# Substitutions in a minibinder against a bacterial multidrug transporter

The target was a bacterial protein annotated as a multidrug transporter, possibly a single domain of it. Its binding site combined strands with neighbouring helices and loops.

Target sequence: MRFLVHITCGPEQPTRAALAFFVARAAVEEGHETSVFLAGDAVQLLRDAVLDAAVGLGTGSLREHYDKLVAGGAKFYLSGGSSKARGVSDADLAGKSFEFGNPTLLVRLAAENDKVLCY

Starting sequence of the 93-residue minibinder: GLRRVRRIADRYLREMVREIRRAKYEDPDYEYYAESQFKASFIYILKLVEEGDLEKARKFLRANERWAERSKRDGEPAPVKVAVVKAIREILS

Predicted starting complex, target first:
Amino acid sequence: MRFLVHITCGPEQPTRAALAFFVARAAVEEGHETSVFLAGDAVQLLRDAVLDAAVGLGTGSLREHYDKLVAGGAKFYLSGGSSKARGVSDADLAGKSFEFGNPTLLVRLAAENDKVLCY
Amino acid sequence: GLRRVRRIADRYLREMVREIRRAKYEDPDYEYYAESQFKASFIYILKLVEEGDLEKARKFLRANERWAERSKRDGEPAPVKVAVVKAIREILS
Repeated sequence: MRFLVHITCGPEQPTRAALAFFVARAAVEEGHETSVFLAGDAVQLLRDAVLDAAVGLGTGSLREHYDKLVAGGAKFYLSGGSSKARGVSDADLAGKSFEFGNPTLLVRLAAENDKVLCY
Repeated sequence: GLRRVRRIADRYLREMVREIRRAKYEDPDYEYYAESQFKASFIYILKLVEEGDLEKARKFLRANERWAERSKRDGEPAPVKVAVVKAIREILS
């Protein structure tokens, strides 16, 4: 199936952010095509410092989940407006496989996917 | 060297921008975000070429190729991924 995981929590909620990535990872590991849309504070989660530091209580390492998602071919989308507002730079995103998106793209992705999970 | 890599990247960036303008995307900032996204990929590739890490460069290329292929299958335009794939293929050729 096709899953969309929409995440709006950031590094201030490490347990929830790691859980969201862990759920997306579970979808990939079950053989589903998975997209992750990061908006609001969640756009910060792809900064290496955040990936490396965020460990959720009972939900594991953000970096570990991220690496499994990339290895499984998950598509990452970041809200362009949220990223600009938070100073997420080209250097922060260098080497990350992603596309910028917006609310119109999010709605289109939701309509095209079979399941939508929101965190 | 680096002049060749920068010249190749500049050419595909310009081609991408022309294609975006023809497509009339609804978001008025789409061109800005597409350029930023292309530049993020270029920063990484330039680093890998400078370090001689061609295996990581080819891995990054394959990831972008898979994305572009899935987008084409689904009828979703991915002009940035297409441009990145073209640029990296020529850089590594």

All structures and changes in binding described here were computed, and none was checked by experiment.

In the starting model, binder helix 2 lay against target G80, D90, L93, A94 and F98 to F100. Helix 3 covered target K75 to Y77 and formed salt bridges with target R2 and E33. Each round began from the best design so far, and substitutions were carried forward only where stated.

## Round 1: A40R/R70V

A40R/R70V came out far behind the starting design in the prediction. Binder A40 in helix 2 had nestled against target D90, L93 and F98, while binder R70 in helix 3 had hydrogen-bonded to the backbone of target G73. The variant could not be placed reliably. Arginine may be too large for position 40, but either substitution could have been responsible.

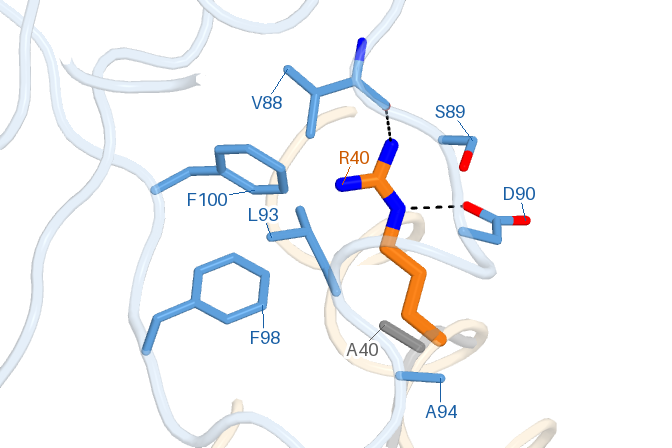
Binder A40R near target D90, L93 and F98, with the old side chain gray, the new one orange and target residues blue. Only one of the repeated predictions is pictured each time, with dashes for its possible hydrogen bonds; the text counts only contacts that most of the models share.

## Round 2: W67A

The calculation strongly disfavored W67A. The helix 3 tryptophan had spanned target K75, F76, Y77, F98 and E99 and hydrogen-bonded to E99. With alanine, no dependable complex emerged, probably because a methyl group cannot cover so broad a patch.

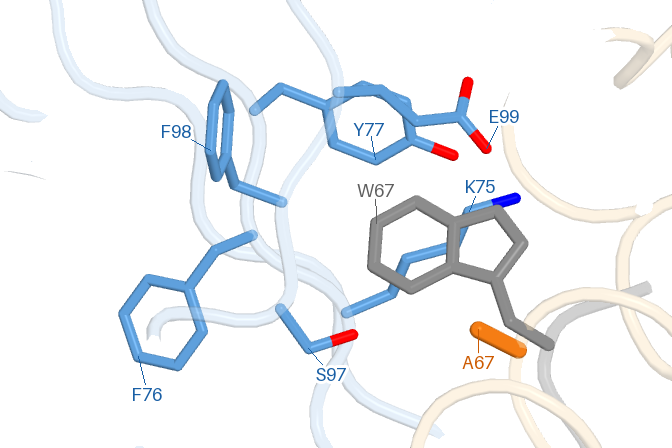
Binder W67A with target K75, F76, Y77, F98 and E99.

## Round 3: Q37N/F60Y

Computed binding went up with Q37N/F60Y, which became the best design so far. In helix 2, the shorter N37 kept the glutamine's packing and backbone hydrogen bond at target F98 but gave up target E99 and F100. In helix 3, Y60 rested on target G95, as phenylalanine had.

Binder Y33 lost its hydrogen bond to the target G81 backbone, bonding in this design to G80, and binder W67 lost its packing on target F76 and its bond to E99. These changes, mostly losses, do not explain the gain, and neither substitution was tested alone.

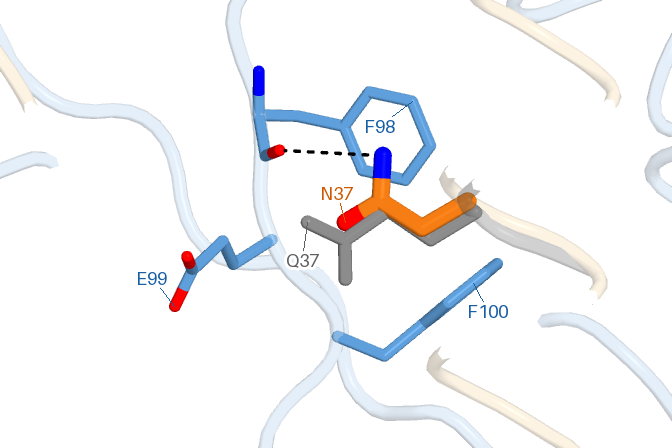
Binder Q37N beside target F98, E99 and F100.

## Round 4: I43P/E76K

I43P/E76K fell far behind the best design so far in the prediction. In a binder loop, K76 turned a like-charge approach to target E112 into a salt bridge. However, P43 lost the isoleucine's packing on target D90 and A94, and binder Y33 lost its bond to target G80. Proline lacks a backbone NH and may have distorted helix 2, outweighing any benefit from the new charge pair.

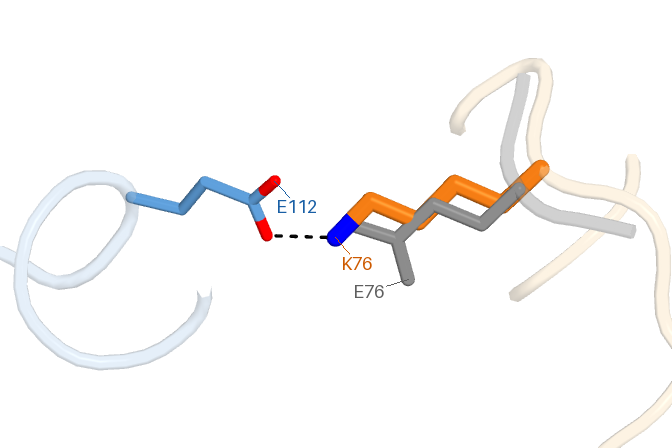
Binder E76K and target E112.

## Round 5: N64Q

N64Q sharply lowered computed binding. Binder N64 in helix 3 had made no persistent target contact, and glutamine only grazed target S97. Hydrogen bonds from binder N37 to target F98 and from binder S71 to target K75 disappeared, suggesting that the longer side chain disturbed the surrounding fit.

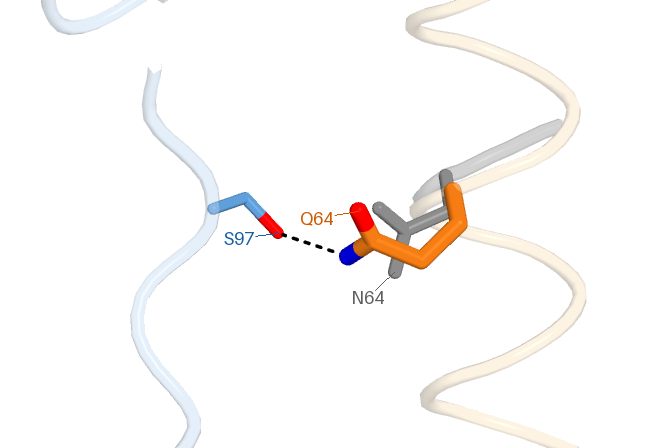
Binder N64Q next to target S97.

## Round 6: Y33F/K39N

Y33F/K39N was heavily disfavored by the calculation. In helix 2, Y33 had packed against target G80 and F100 and bonded to the G80 backbone, whereas K39 had only brushed target D90. The variant's position on the target was uncertain. Loss of the tyrosine hydroxyl is a plausible cause, although asparagine at 39 could also have weakened the helix.

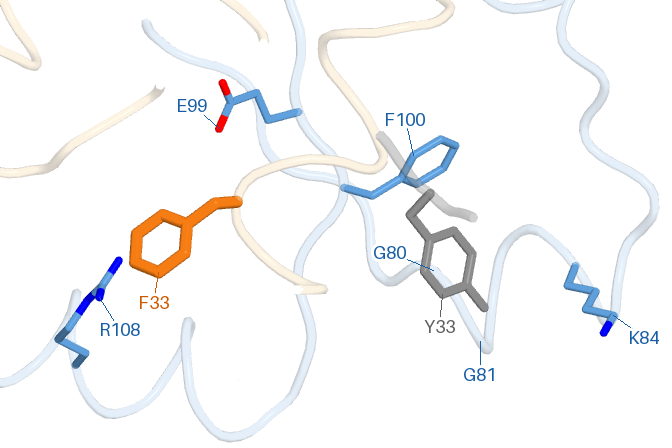
Binder Y33F, overlaid on the earlier design's pose, with target G80, G81, K84 and F100.

## Round 7: N37Q/W67F

N37Q/W67F came out behind in the prediction. Binder Q37 regained target E99 and F100, and binder F67 kept the tryptophan's packing partners while adding target S97. Binder E76 picked up target K75 and Y77, and the bond from binder Y33 moved from target G80 to G81. The added contacts did not bring a better result. The smaller ring may have covered the patch less well, or asparagine may suit position 37 better.

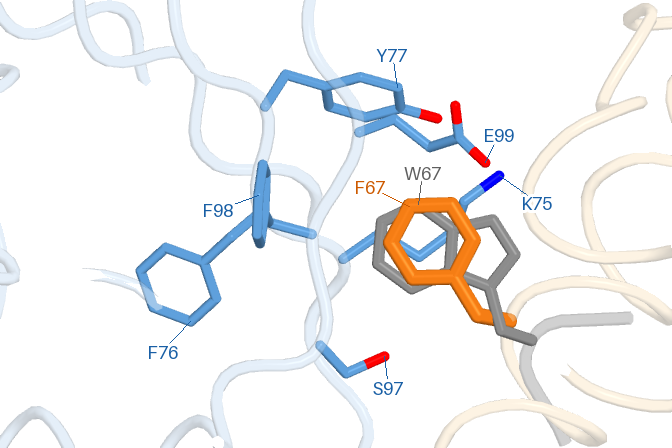
Binder W67F among target K75, Y77, S97, F98 and E99.

## Round 8: Y33F/W67K

With Y33F/W67K, computed binding dropped steeply. No reliable arrangement was found for this variant, which lacked both the hydroxyl that had bonded to target G80 and the ring that had covered target K75, Y77, F98 and E99. A flexible, positive lysine probably suits the surface beside target K75 poorly, though its effect was not isolated.

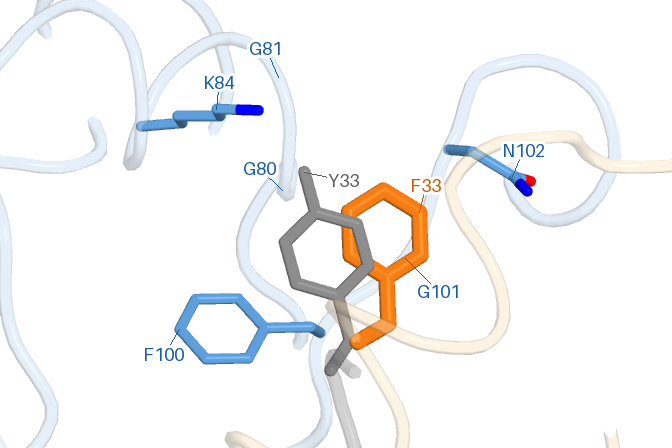
Binder Y33F near target G80, G81, K84 and F100.

## Round 9: Y44W/E76P

The prediction put Y44W/E76P far behind. Binder Y44 in helix 2 had lain on target A94 and G95, and binder E76 had sat near target E112. The variant gave no trustworthy binding geometry. The larger ring might not fit against the target loop, or proline might strain the binder's own loop.

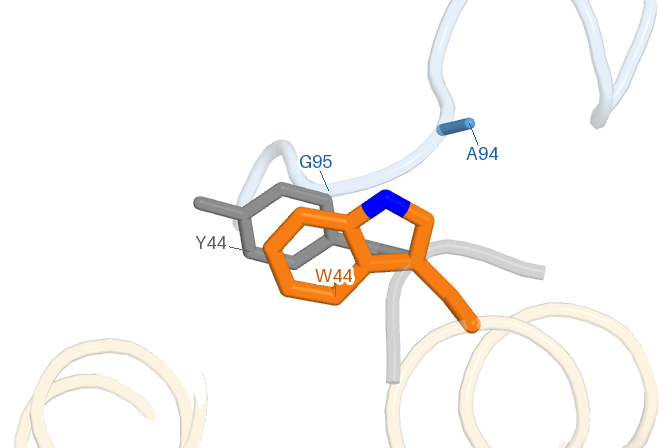
Binder Y44W with target A94 and G95.

## Round 10: Y33L

Y33L was strongly disfavored by the calculation. Leucine still packed against target G80 and F100 but could not form the tyrosine's hydrogen bond to the G80 backbone. New contacts, including those of binder D29 and Y32 with target K84, did not compensate. Hydrophobic contact alone therefore seems insufficient here, with the hydroxyl, the ring or both contributing.

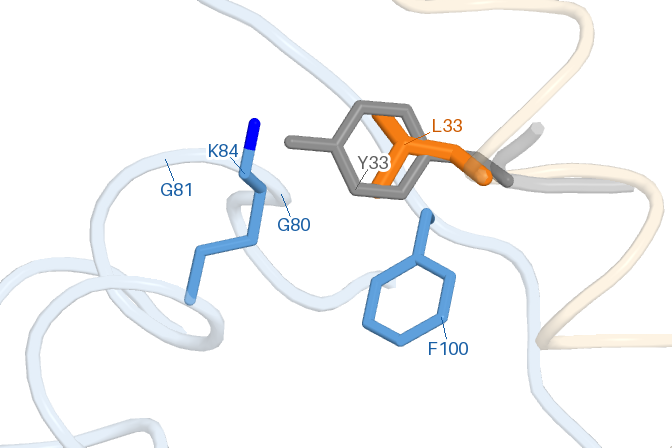
Binder Y33L beside target G80, G81, K84 and F100.

## Round 11: K81N

Computed binding went down greatly with K81N. From helix 4, the lysine had reached along target E99 to hydrogen-bond with the backbone of target F98. Without it, the binder had no well-defined placement. Asparagine is probably too short to span that distance, and it offers no positive charge to the acidic E99.

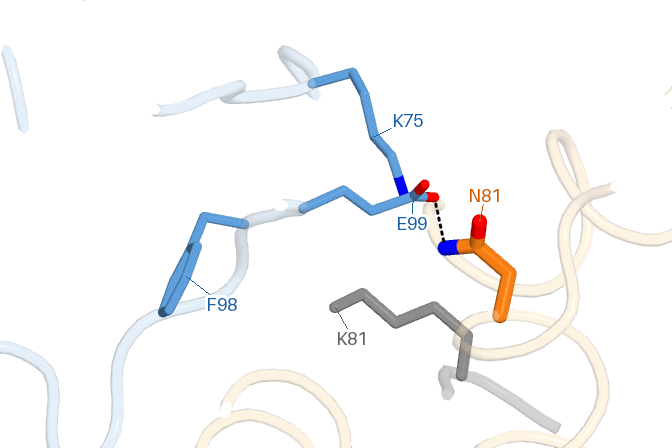
Binder K81N with target K75, F98 and E99.

## Round 12: I43K

I43K trailed by a wide margin in the prediction. The lysine formed a salt bridge with target D90 in place of the isoleucine's packing on D90 and A94, and binder A40 lost contact with target L93 and F98. Even with further salt bridges from binder E76 to target R2 and K75, charge pairing apparently could not replace close packing along helix 2.

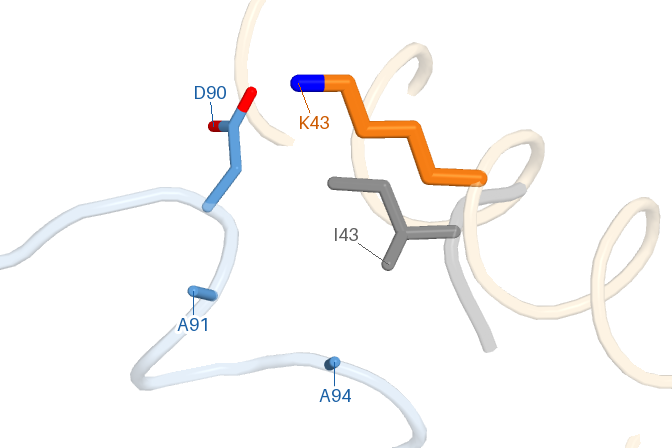
Binder I43K near target D90, A91 and A94.

## Round 13: N37L/A40H

The calculation heavily disfavored N37L/A40H. Leucine removed the amide through which binder N37 had bonded to the target F98 backbone, and histidine put a ring where alanine had fitted against target D90, L93 and F98. No convincing complex resulted, and either the lost bond or crowding could account for that.

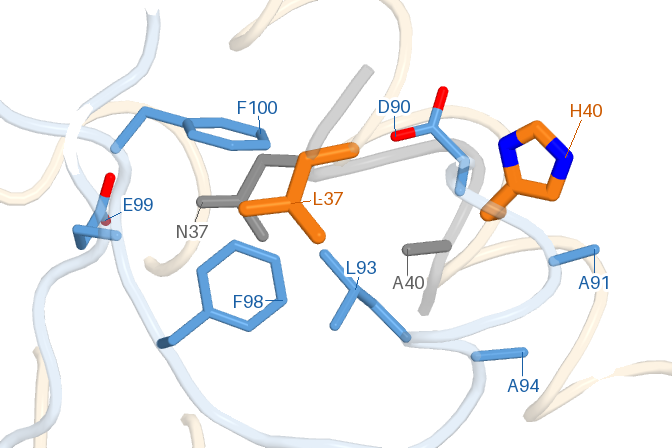
Binder N37L/A40H with target D90, L93, F98 and F100.

## Round 14: K39Y

K39Y caused a large fall in computed binding. The helix 2 lysine had made only glancing contact with target D90, yet the tyrosine variant could not be positioned with confidence. So light a contact does not explain the size of the loss.

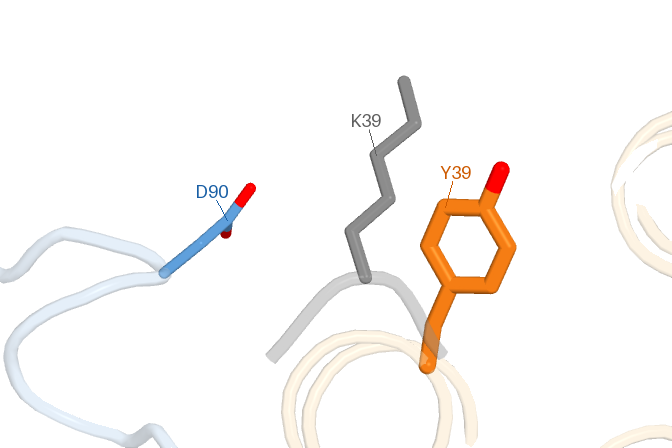
Binder K39Y, superimposed on the earlier design's pose, beside target D90.

## Round 15: N37F/Y44F

N37F/Y44F came out far behind in the prediction, with no reliable bound structure. Phenylalanine at binder position 37 added bulk and could not hydrogen-bond to target F98, while position 44, previously against target A94 and G95, lost only a hydroxyl. The change at 37 seems the likelier cause, but the two were not separated.

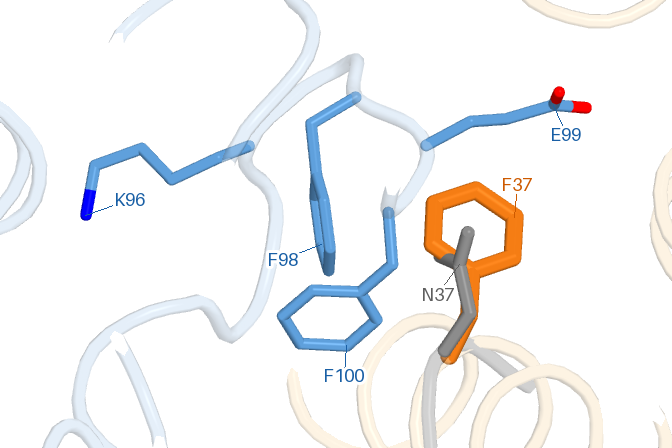
Binder N37F, laid onto the earlier design's pose, with target F98, E99 and F100.

## Round 16: D27Y

Computed binding was much lower with D27Y. This binder loop residue exchanged a hydrogen bond to target N102 for packing against it. Binder Y33 gained a bond to target G81, and binder E76 a salt bridge with target K75, without offsetting the loss. A small polar side chain may suit this contact, or the loop's shape, better than a ring.

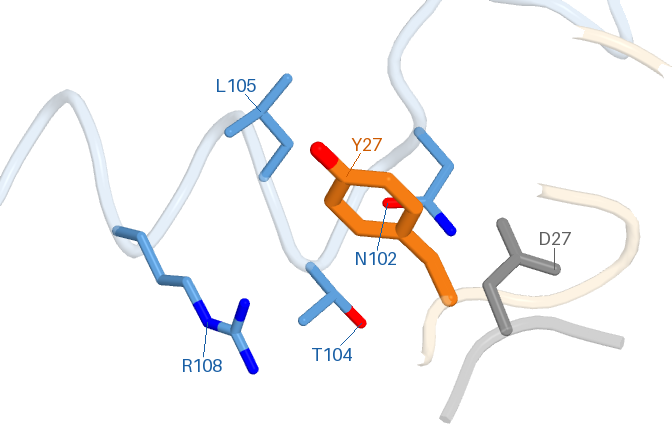
Binder D27Y near target N102, T104, L105 and R108.

## Round 17: A63S

A63S was favored by the calculation and was carried forward. The helix 3 alanine had had no lasting contact with the target, whereas serine just reached target S97. A small hydroxyl may suit that polar neighbour, but no hydrogen bond was seen, so the reason remains uncertain.

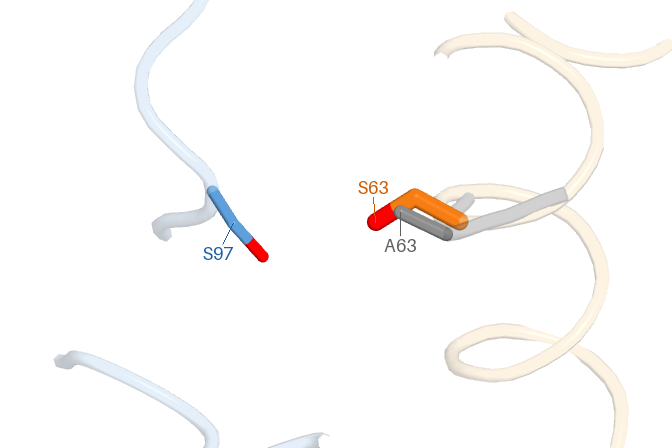
Binder A63S and target S97.

## Round 18: S36I/A40S

S36I/A40S came out ahead in the prediction, and both substitutions joined the best design so far. In helix 2, I36 traded the serine's hydrogen bond to target D90 for packing on D90 and F100. Binder S40 stayed against target D90 and L93 but left F98.

Binder N37 also gained a hydrogen bond to target E99, and binder K39 and W67 packed against target D90 and S97, respectively. Nonpolar contact with F100 may have improved the seating of helix 2, although the gain belongs to the pair.

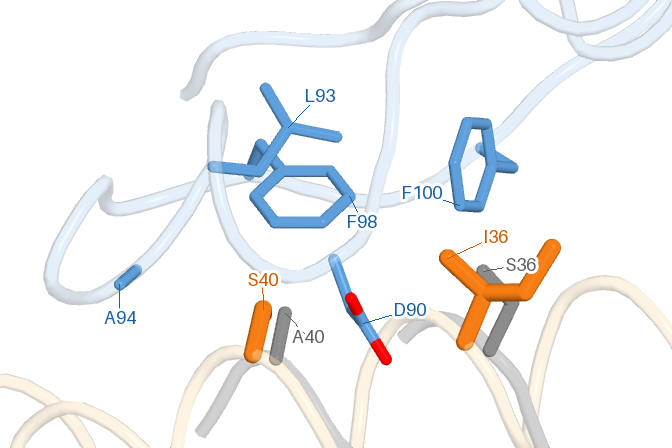
Binder S36I/A40S with target D90, L93, F98 and F100.

## Round 19: K81N

K81N, repeated on the updated design, again sent computed binding far down. Here the lysine had formed a salt bridge with target E99, besides packing against it and bonding to the target F98 backbone. Asparagine scarcely reached E99, and binder N37 lost its bond to that residue. A new bond from binder R70 to target S35 did not make up the difference, which supports a need for length and probably charge at binder position 81.

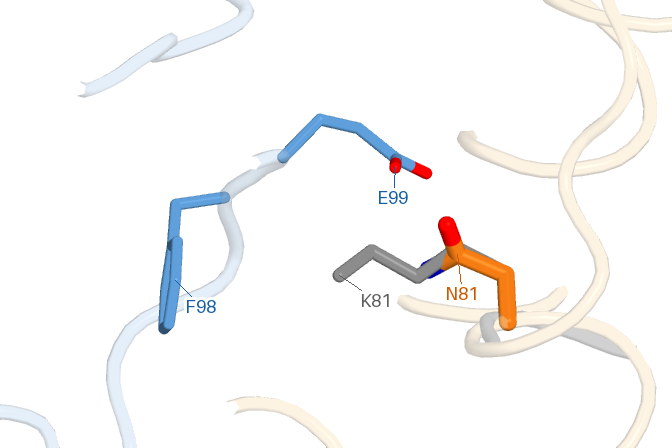
Binder K81N beside target F98 and E99.

## The final design and what the target favors

The best design overall carried S36I/Q37N/A40S/F60Y/A63S. It came out far ahead of the start in the prediction, and its interface was modelled with confidence.

Final sequence: GLRRVRRIADRYLREMVREIRRAKYEDPDYEYYAEINFKSSFIYILKLVEEGDLEKARKYLRSNERWAERSKRDGEPAPVKVAVVKAIREILS

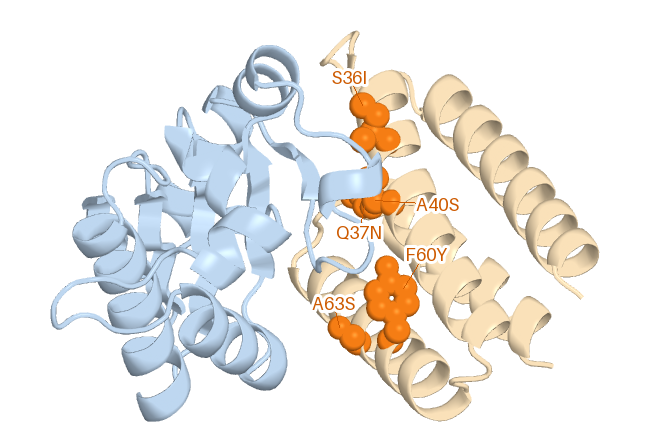
The final complex, with the target pale blue, the binder pale orange and the side chains that differ from the start as orange spheres.

The predictions favored keeping three binder anchors, each supported by single substitutions. These were a broad aromatic W67 across target K75 to Y77 and S97 to E99, Y33 with its ring on target F100 and its hydroxyl at the G80 backbone, and a long, positive K81 reaching target F98 and E99. They also preferred nonpolar I43 to lysine against target D90 and A94, and the binder's original D27, K39 and N64 to the replacements tried.

Paired substitutions pointed, less certainly, to a branched hydrophobic residue at binder position 36, a short amide at 37 for the target F98 backbone, a small side chain at 40, and tyrosines at 44 and 60 beside target G95. Serine at binder position 63 was favored on its own.

The calculations disfavored designs that put bulk at binder positions 37 or 40, introduced proline at 43 or 76, shrank an anchor, or traded the packing of helix 2 for a salt bridge. Overall, they favored a closely seated helix 2, aromatic cover over the target's strands, and polar groups able to reach its exposed backbone.